Q: The target is the flagellar biosynthesis repressor FlbT from Hyphomicrobiales: MALKVELKPGEKLLVGNCIITNSDQRTRLYIDGRAPILREKDILTSDTAKTPAKRIYLAVQLMYIEDDISVAKDEYFALINDFTTAVPSSIEIVSQINNEILTGQLYKALKAAQRLIEYEQELVSHVSNRG

The starting design is a 94-residue minibinder: QRSSRSESREEAFEEARRWVRIFQRSLDTAFERLRSERDPDAKDFALHVIRFWLRIFLQSAEGFTDDEEIRREALERVREIAEEFKRRWKEFQQ

The predicted pose of the binder on its target:
Amino acid sequence: MALKVELKPGEKLLVGNCIITNSDQRTRLYIDGRAPILREKDILTSDTAKTPAKRIYLAVQLMYIEDDISVAKDEYFALINDFTTAVPSSIEIVSQINNEILTGQLYKALKAAQRLIEYEQELVSHVSNRG
Amino acid sequence: QRSSRSESREEAFEEARRWVRIFQRSLDTAFERLRSERDPDAKDFALHVIRFWLRIFLQSAEGFTDDEEIRREALERVREIAEEFKRRWKEFQQ
């Protein structure tokens, strides 16, 4: 089944080891295959992954892009150990990330890591609003 | 006051049961992957998940709550899971 992707003008799309940059018009693509695919808005870099949850996302992102869980395994476990120790209420989301990686569903693992980022933002917002 | 404390205890019991349920499901998934998977990196990841959950759950069970009944129940369940883990791990190494 082909994946349908619509790109805005100038939007970037990661496909496998390549980055496709759309030109000045909206474009519709149909992608058939097994390569990792990420939209520009879903890509984090070391410069943008500045919170613990974002670092977890970045580790999972690397596994997905490389189709290789070993490339970030040690970093991933160090990060989730620290995160769940600091934020015990996150165990259900972290469990979901682990389960998706265990079953080879790396894109779904990345989506679960996005939920962890959103949860982290909610927690930070609550603490900041005490004042 | 009594009503407030009773609600807090019920919430603590539910939280403990939720944690045990998450822990059990995660271990079952990891063991199924460990048994069925041929890729060494995937098996090693499953082992790390098992270690991660055992550490977290043992730490949580000991300091989970001030309520002695909830702590005792959680620790008993942890011991049952740990014994099952030892059995399954021994079988895997055969």

Where do they meet?

A: The binder's first two helices lie against a helical face of FlbT. Helix 1 runs along target residues from P88 to L102, while helix 2 sets F45 and F52 against a largely hydrophobic surface around target F77. Every structure and binding outcome here comes from computation, not experiment.

Q: Each mutant is compared with the best design so far, the parent sequence. What do S26G and H48Q do together?

A: This mutant is predicted to bind better and becomes the parent sequence. In helix 1, G26 gives up serine's hydrogen bond to target S95; in helix 2, Q48 keeps target F77 but leaves K73. Binder D41 gains a salt bridge to that lysine, which may help, though neither mutation can be credited alone.

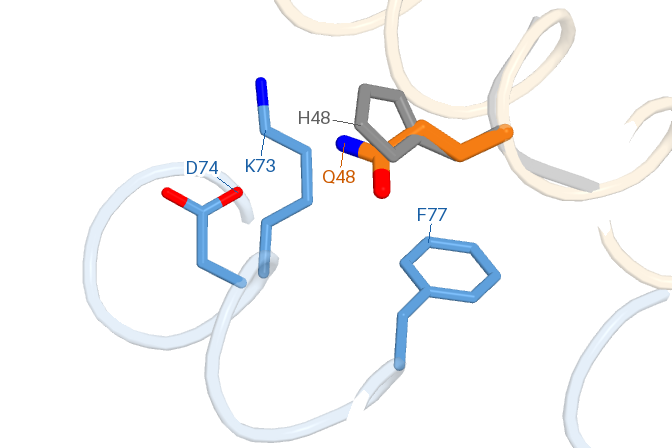
H48Q, with the old side chain in gray, the new one in orange, and target K73, D74 and F77 in blue. Throughout, dashed lines are the polar contacts of just the one model drawn; only those that persist from model to model count as bonds in the text.

Q: What about I22Y with F45Y?

A: Predicted binding is far worse. Binder I22 lay against target E92, and F45 nestled among target I69, K73, Y76, F77, I101 and L102. The mutant cannot be placed reliably, so a poorly tolerated hydroxyl at 45 is only a guess.

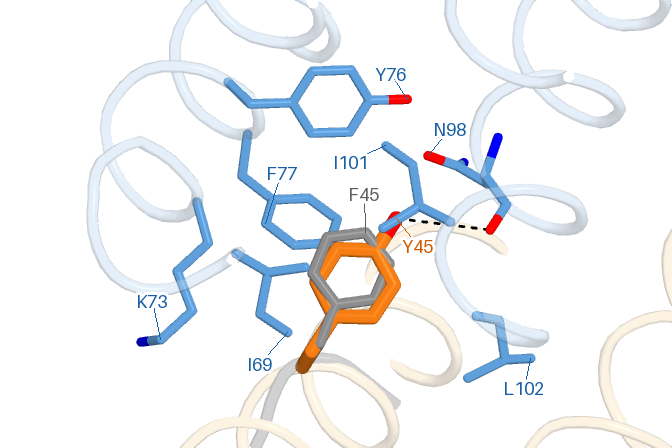
F45Y among target residues including I69, Y76, F77 and L102.

Q: And I56F, in helix 2?

A: It is predicted to bind better, and is carried forward. Isoleucine reached only target I91, whereas phenylalanine also covers T84 and P88. The broader ring plausibly buries more nonpolar surface, outweighing the loss of binder D41's salt bridge.

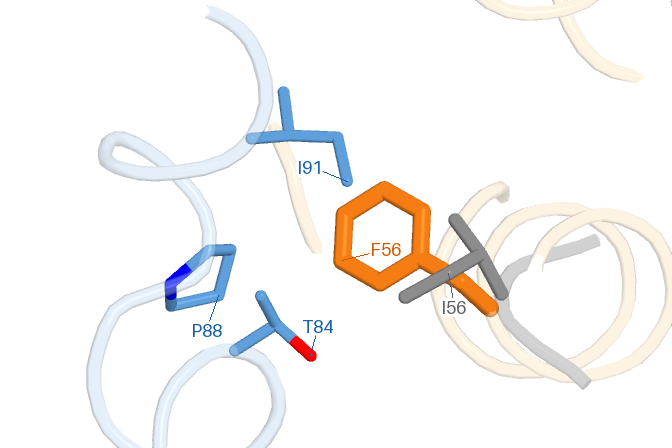
I56F beside target T84, P88 and I91.

Q: How does R33D with F57S fare?

A: The pair is predicted to bind worse. Binder R33 rested on target L102 and hydrogen-bonded to its backbone, but the shorter aspartate hardly reaches it. S57 loses phenylalanine's contact with target I91. Either loss could be responsible.

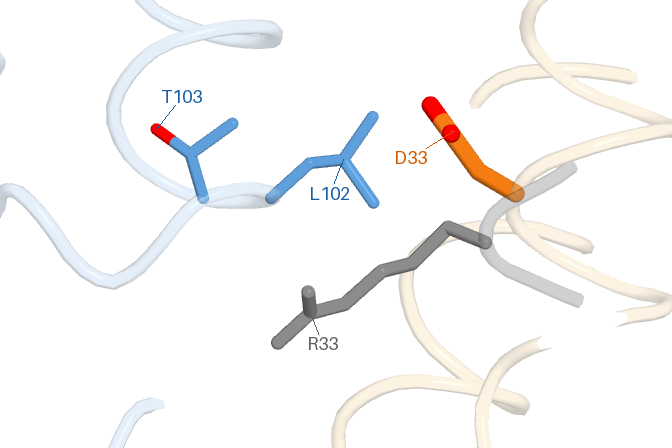
R33D near target L102 and T103.

Q: Suppose helix 2 takes W53F and F56Q?

A: The prediction is worse binding. F53 keeps target S95 but loses I91. Q56 hydrogen-bonds to target N81 and T84 while leaving P88 and I91, so the new bonds apparently do not repay the lost hydrophobic cover.

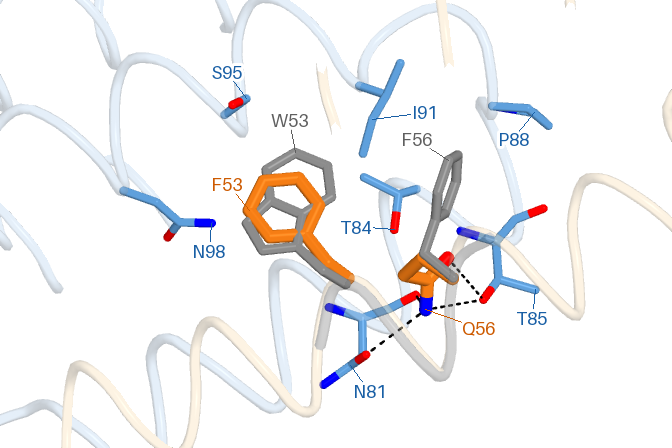
W53F and F56Q with target residues including N81, T84, I91 and S95.

Q: What if F56Q is paired with F52L?

A: That mutant is predicted to bind far worse. L52 retains target I80 and N81 but no longer reaches T84, I91 or V94, and Q56 again abandons P88 and I91. The steeper drop suggests that shrinking residue 52 is costly.

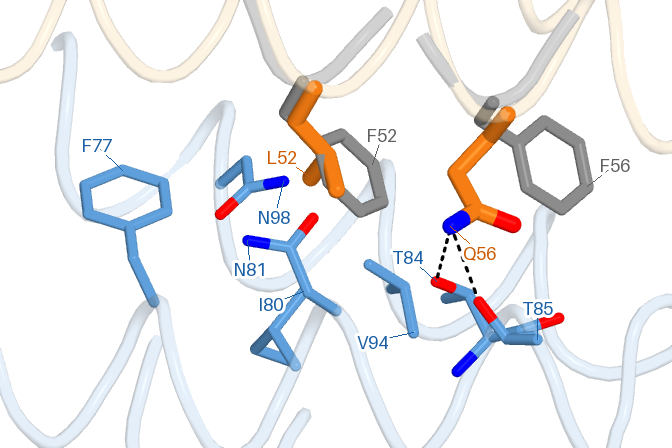
F52L and F56Q with target residues including I80, N81, T84 and V94.

Q: And F52V alone?

A: Binding is again predicted to be far worse, this time from one mutation. Valine meets only target F77, giving up the patch formed by I80, N81, T84, I91 and V94. It seems too short to replace the ring.

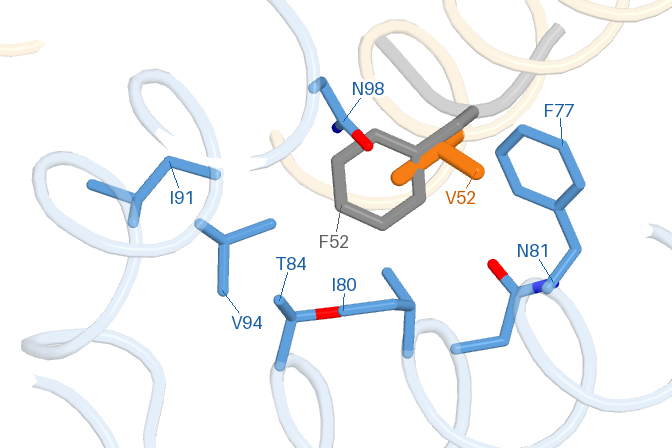
F52V amid target residues including F77, I80, I91 and V94.

Q: What does F56L do?

A: It is predicted to bind worse. Leucine holds target T84 and I91 but misses P88, as the original isoleucine did. Hydrophobicity alone appears insufficient without the ring's reach.

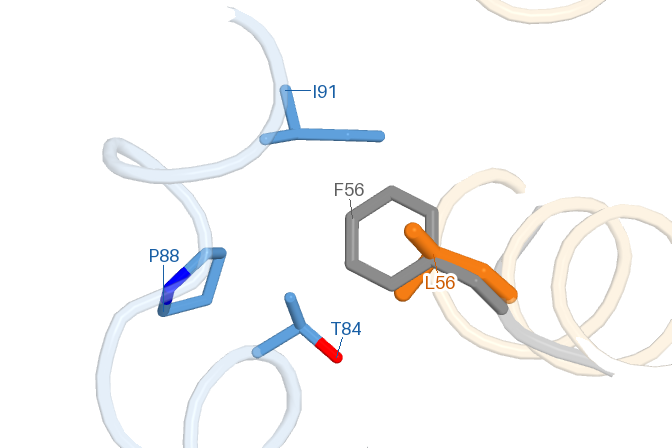
F56L next to target T84, P88 and I91.

Q: How about S8T, in a loop?

A: Predicted binding is essentially unchanged, so the parent sequence stays. Neither serine nor threonine makes lasting contact with the target there.

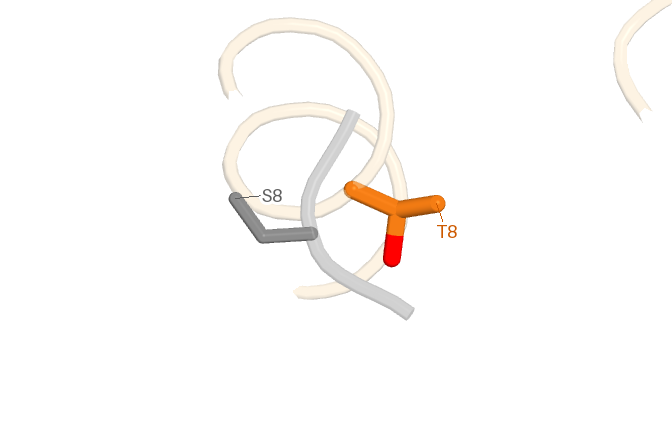
S8T, with the old binder overlaid on the new pose and no target residue near enough to draw.

Q: And T29E, in helix 1?

A: It is predicted to bind about as well, and is not kept. Threonine only grazed target N99 and L102; glutamate hydrogen-bonds to N99. Such a bond may gain little because it replaces bonds to water.

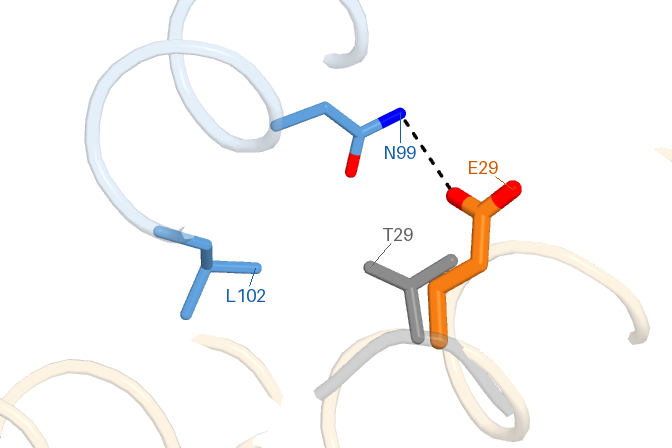
T29E beside target N99 and L102.

Q: What happens with V49S, in helix 2?

A: This one is predicted to bind better and joins the parent sequence. Valine sat against target F77, N98 and L102. Serine keeps L102 and hydrogen-bonds to N98, while binder T29 and A30 settle onto target L102. A small polar side chain may both satisfy the asparagine and let helix 1 approach.

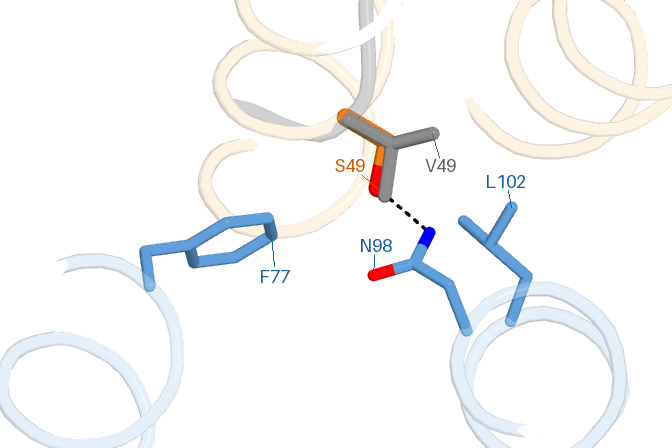
V49S with target F77, N98 and L102.

Q: What about S49Y with F56L?

A: Far worse binding is predicted, with no dependable placement of the binder. F56L was already unfavorable alone. Tyrosine may add crowding where serine fitted against target N98 and L102, but there are no reliable contacts to confirm it.

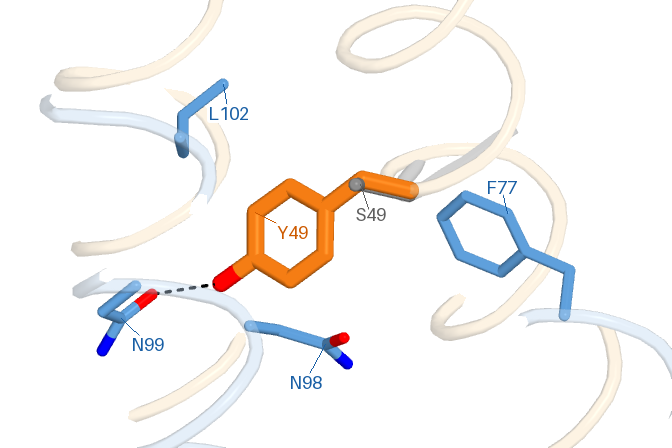
S49Y near target F77, N98, N99 and L102.

Q: How do I22T and R33Y fare in helix 1?

A: They are predicted to bind worse. T22 only brushes target E92, where isoleucine made firm contact. Y33 still meets target L102, but binder A30 and S49 lose it. Looser packing may be the cause, though the two mutations cannot be separated.

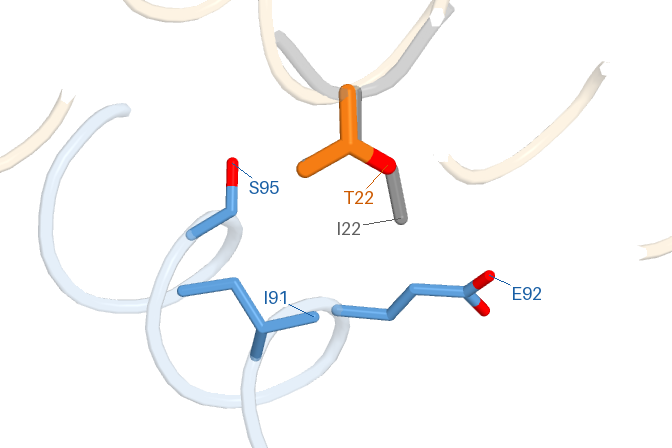
I22T beside target I91, E92 and S95.

Q: And F45N with F52D?

A: The mutant is predicted to bind far worse, and its position on the target is uncertain. Both rings occupied largely hydrophobic patches on either side of target F77. Burying an amide and a carboxylate there would probably be expensive.

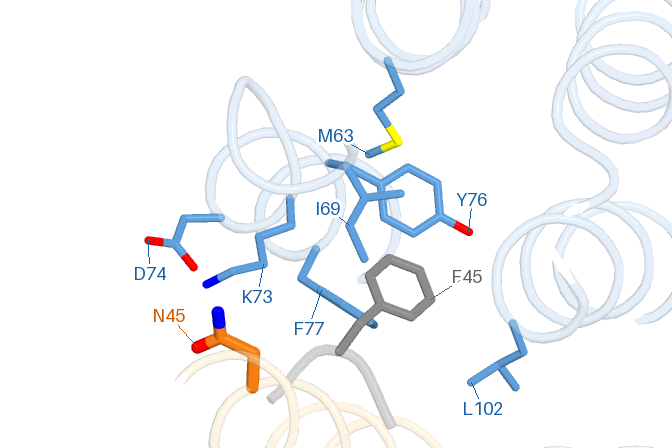
F45N, overlaid on the earlier design's pose, with target residues including I69, Y76, F77 and L102.

Q: What does F56S give?

A: Predicted binding is worse. Serine scarcely reaches target T84 and loses P88 and I91. Binder W19 and F23 pick up those two residues, respectively, but evidently cannot stand in for F56.

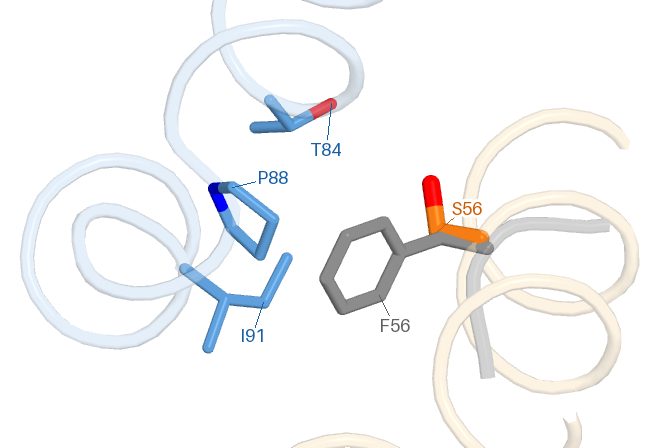
F56S with target T84, P88 and I91.

Q: And F52W?

A: It is predicted to bind about the same, so F52 stays. Tryptophan covers much the same patch, extends to target S95 and N98, and hydrogen-bonds to T84, while binder D41 and D44 lose packing against target K73. Either large aromatic seems to suit this position.

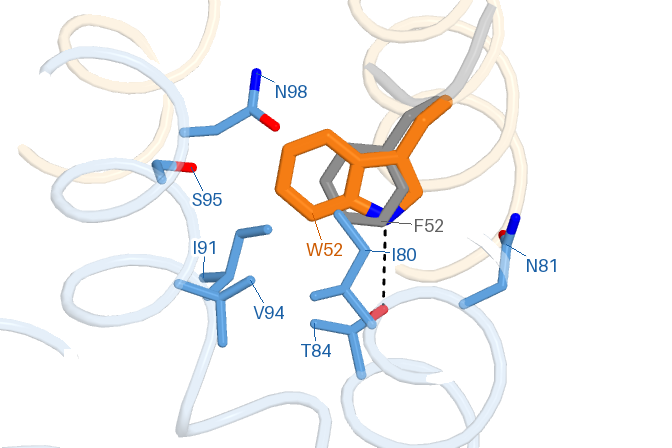
F52W among target residues including I80, T84, V94 and N98.

Q: What about A42V with A46E, in helix 2?

A: Binding is predicted to be far worse. The alanines only skimmed target I69 and L102. V42 remains marginal, but E46 presses on target L102, which binder T29 and A30 now lose. A larger, charged group beside that leucine could be to blame, although E46 is not tested alone.

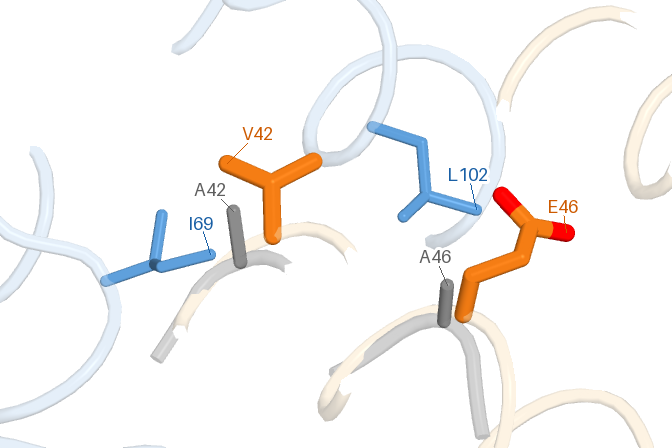
A42V and A46E near target I69 and L102.

Q: How does W19H with S60W turn out?

A: It is predicted to bind better and becomes the parent sequence. The direct contacts do not explain why: H19 has less contact with target I91 than tryptophan had, and residue 60 has no stable target contact before or after. The benefit may be indirect, since binder D41 regains its salt bridge to target K73, and binder T29 and S49 gain packing against target N99 and F77, respectively.

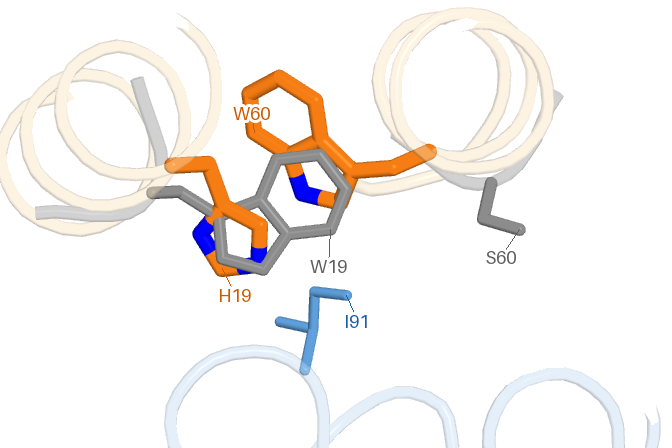
W19H and S60W with target I91.

Q: Which design is best overall?

A: That last mutant, which carries W19H, S26G, H48Q, V49S, I56F and S60W. It is predicted to bind far better than the start, with a confidently modelled interface.

Its sequence is: QRSSRSESREEAFEEARRHVRIFQRGLDTAFERLRSERDPDAKDFALQSIRFWLRFFLQWAEGFTDDEEIRREALERVREIAEEFKRRWKEFQQ

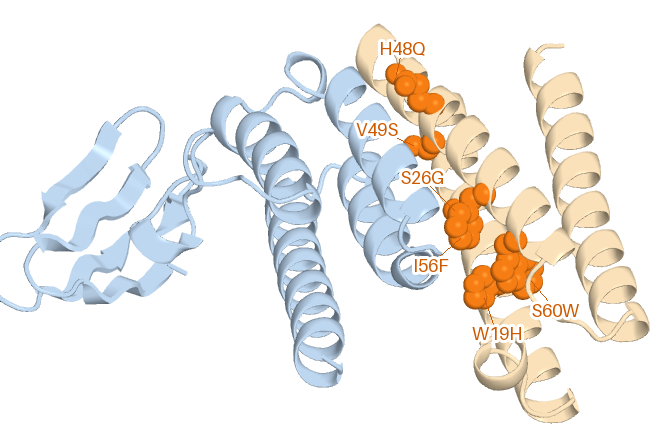
The whole final complex, with the target pale blue, the binder pale orange and side chains that differ from the start as orange spheres.

Q: What does this target want from a binder?

A: The predictions favor an aromatic face on helix 2: F45 against target I69, Y76, F77 and L102; phenylalanine or tryptophan at 52 over target I80 and V94; and F56 spanning target T84, P88 and I91. Binder W53 and F57 extend that face. Single mutations support the preferences at 52 and 56, whereas the evidence at 45, 53 and 57 comes only from pairs.

Around those rings, they favor a small hydrogen-bonding serine at 49, facing target N98. The best model also pairs acidic D41 and D44 with target K73, Q48 with target D74, I22 with target E92, and R33 with the backbone of target L102. The predictions disfavor smaller aliphatic or polar replacements at 52 and 56 and, less certainly, bulk at 49 or a charge at 46, where the binder closes around target L102.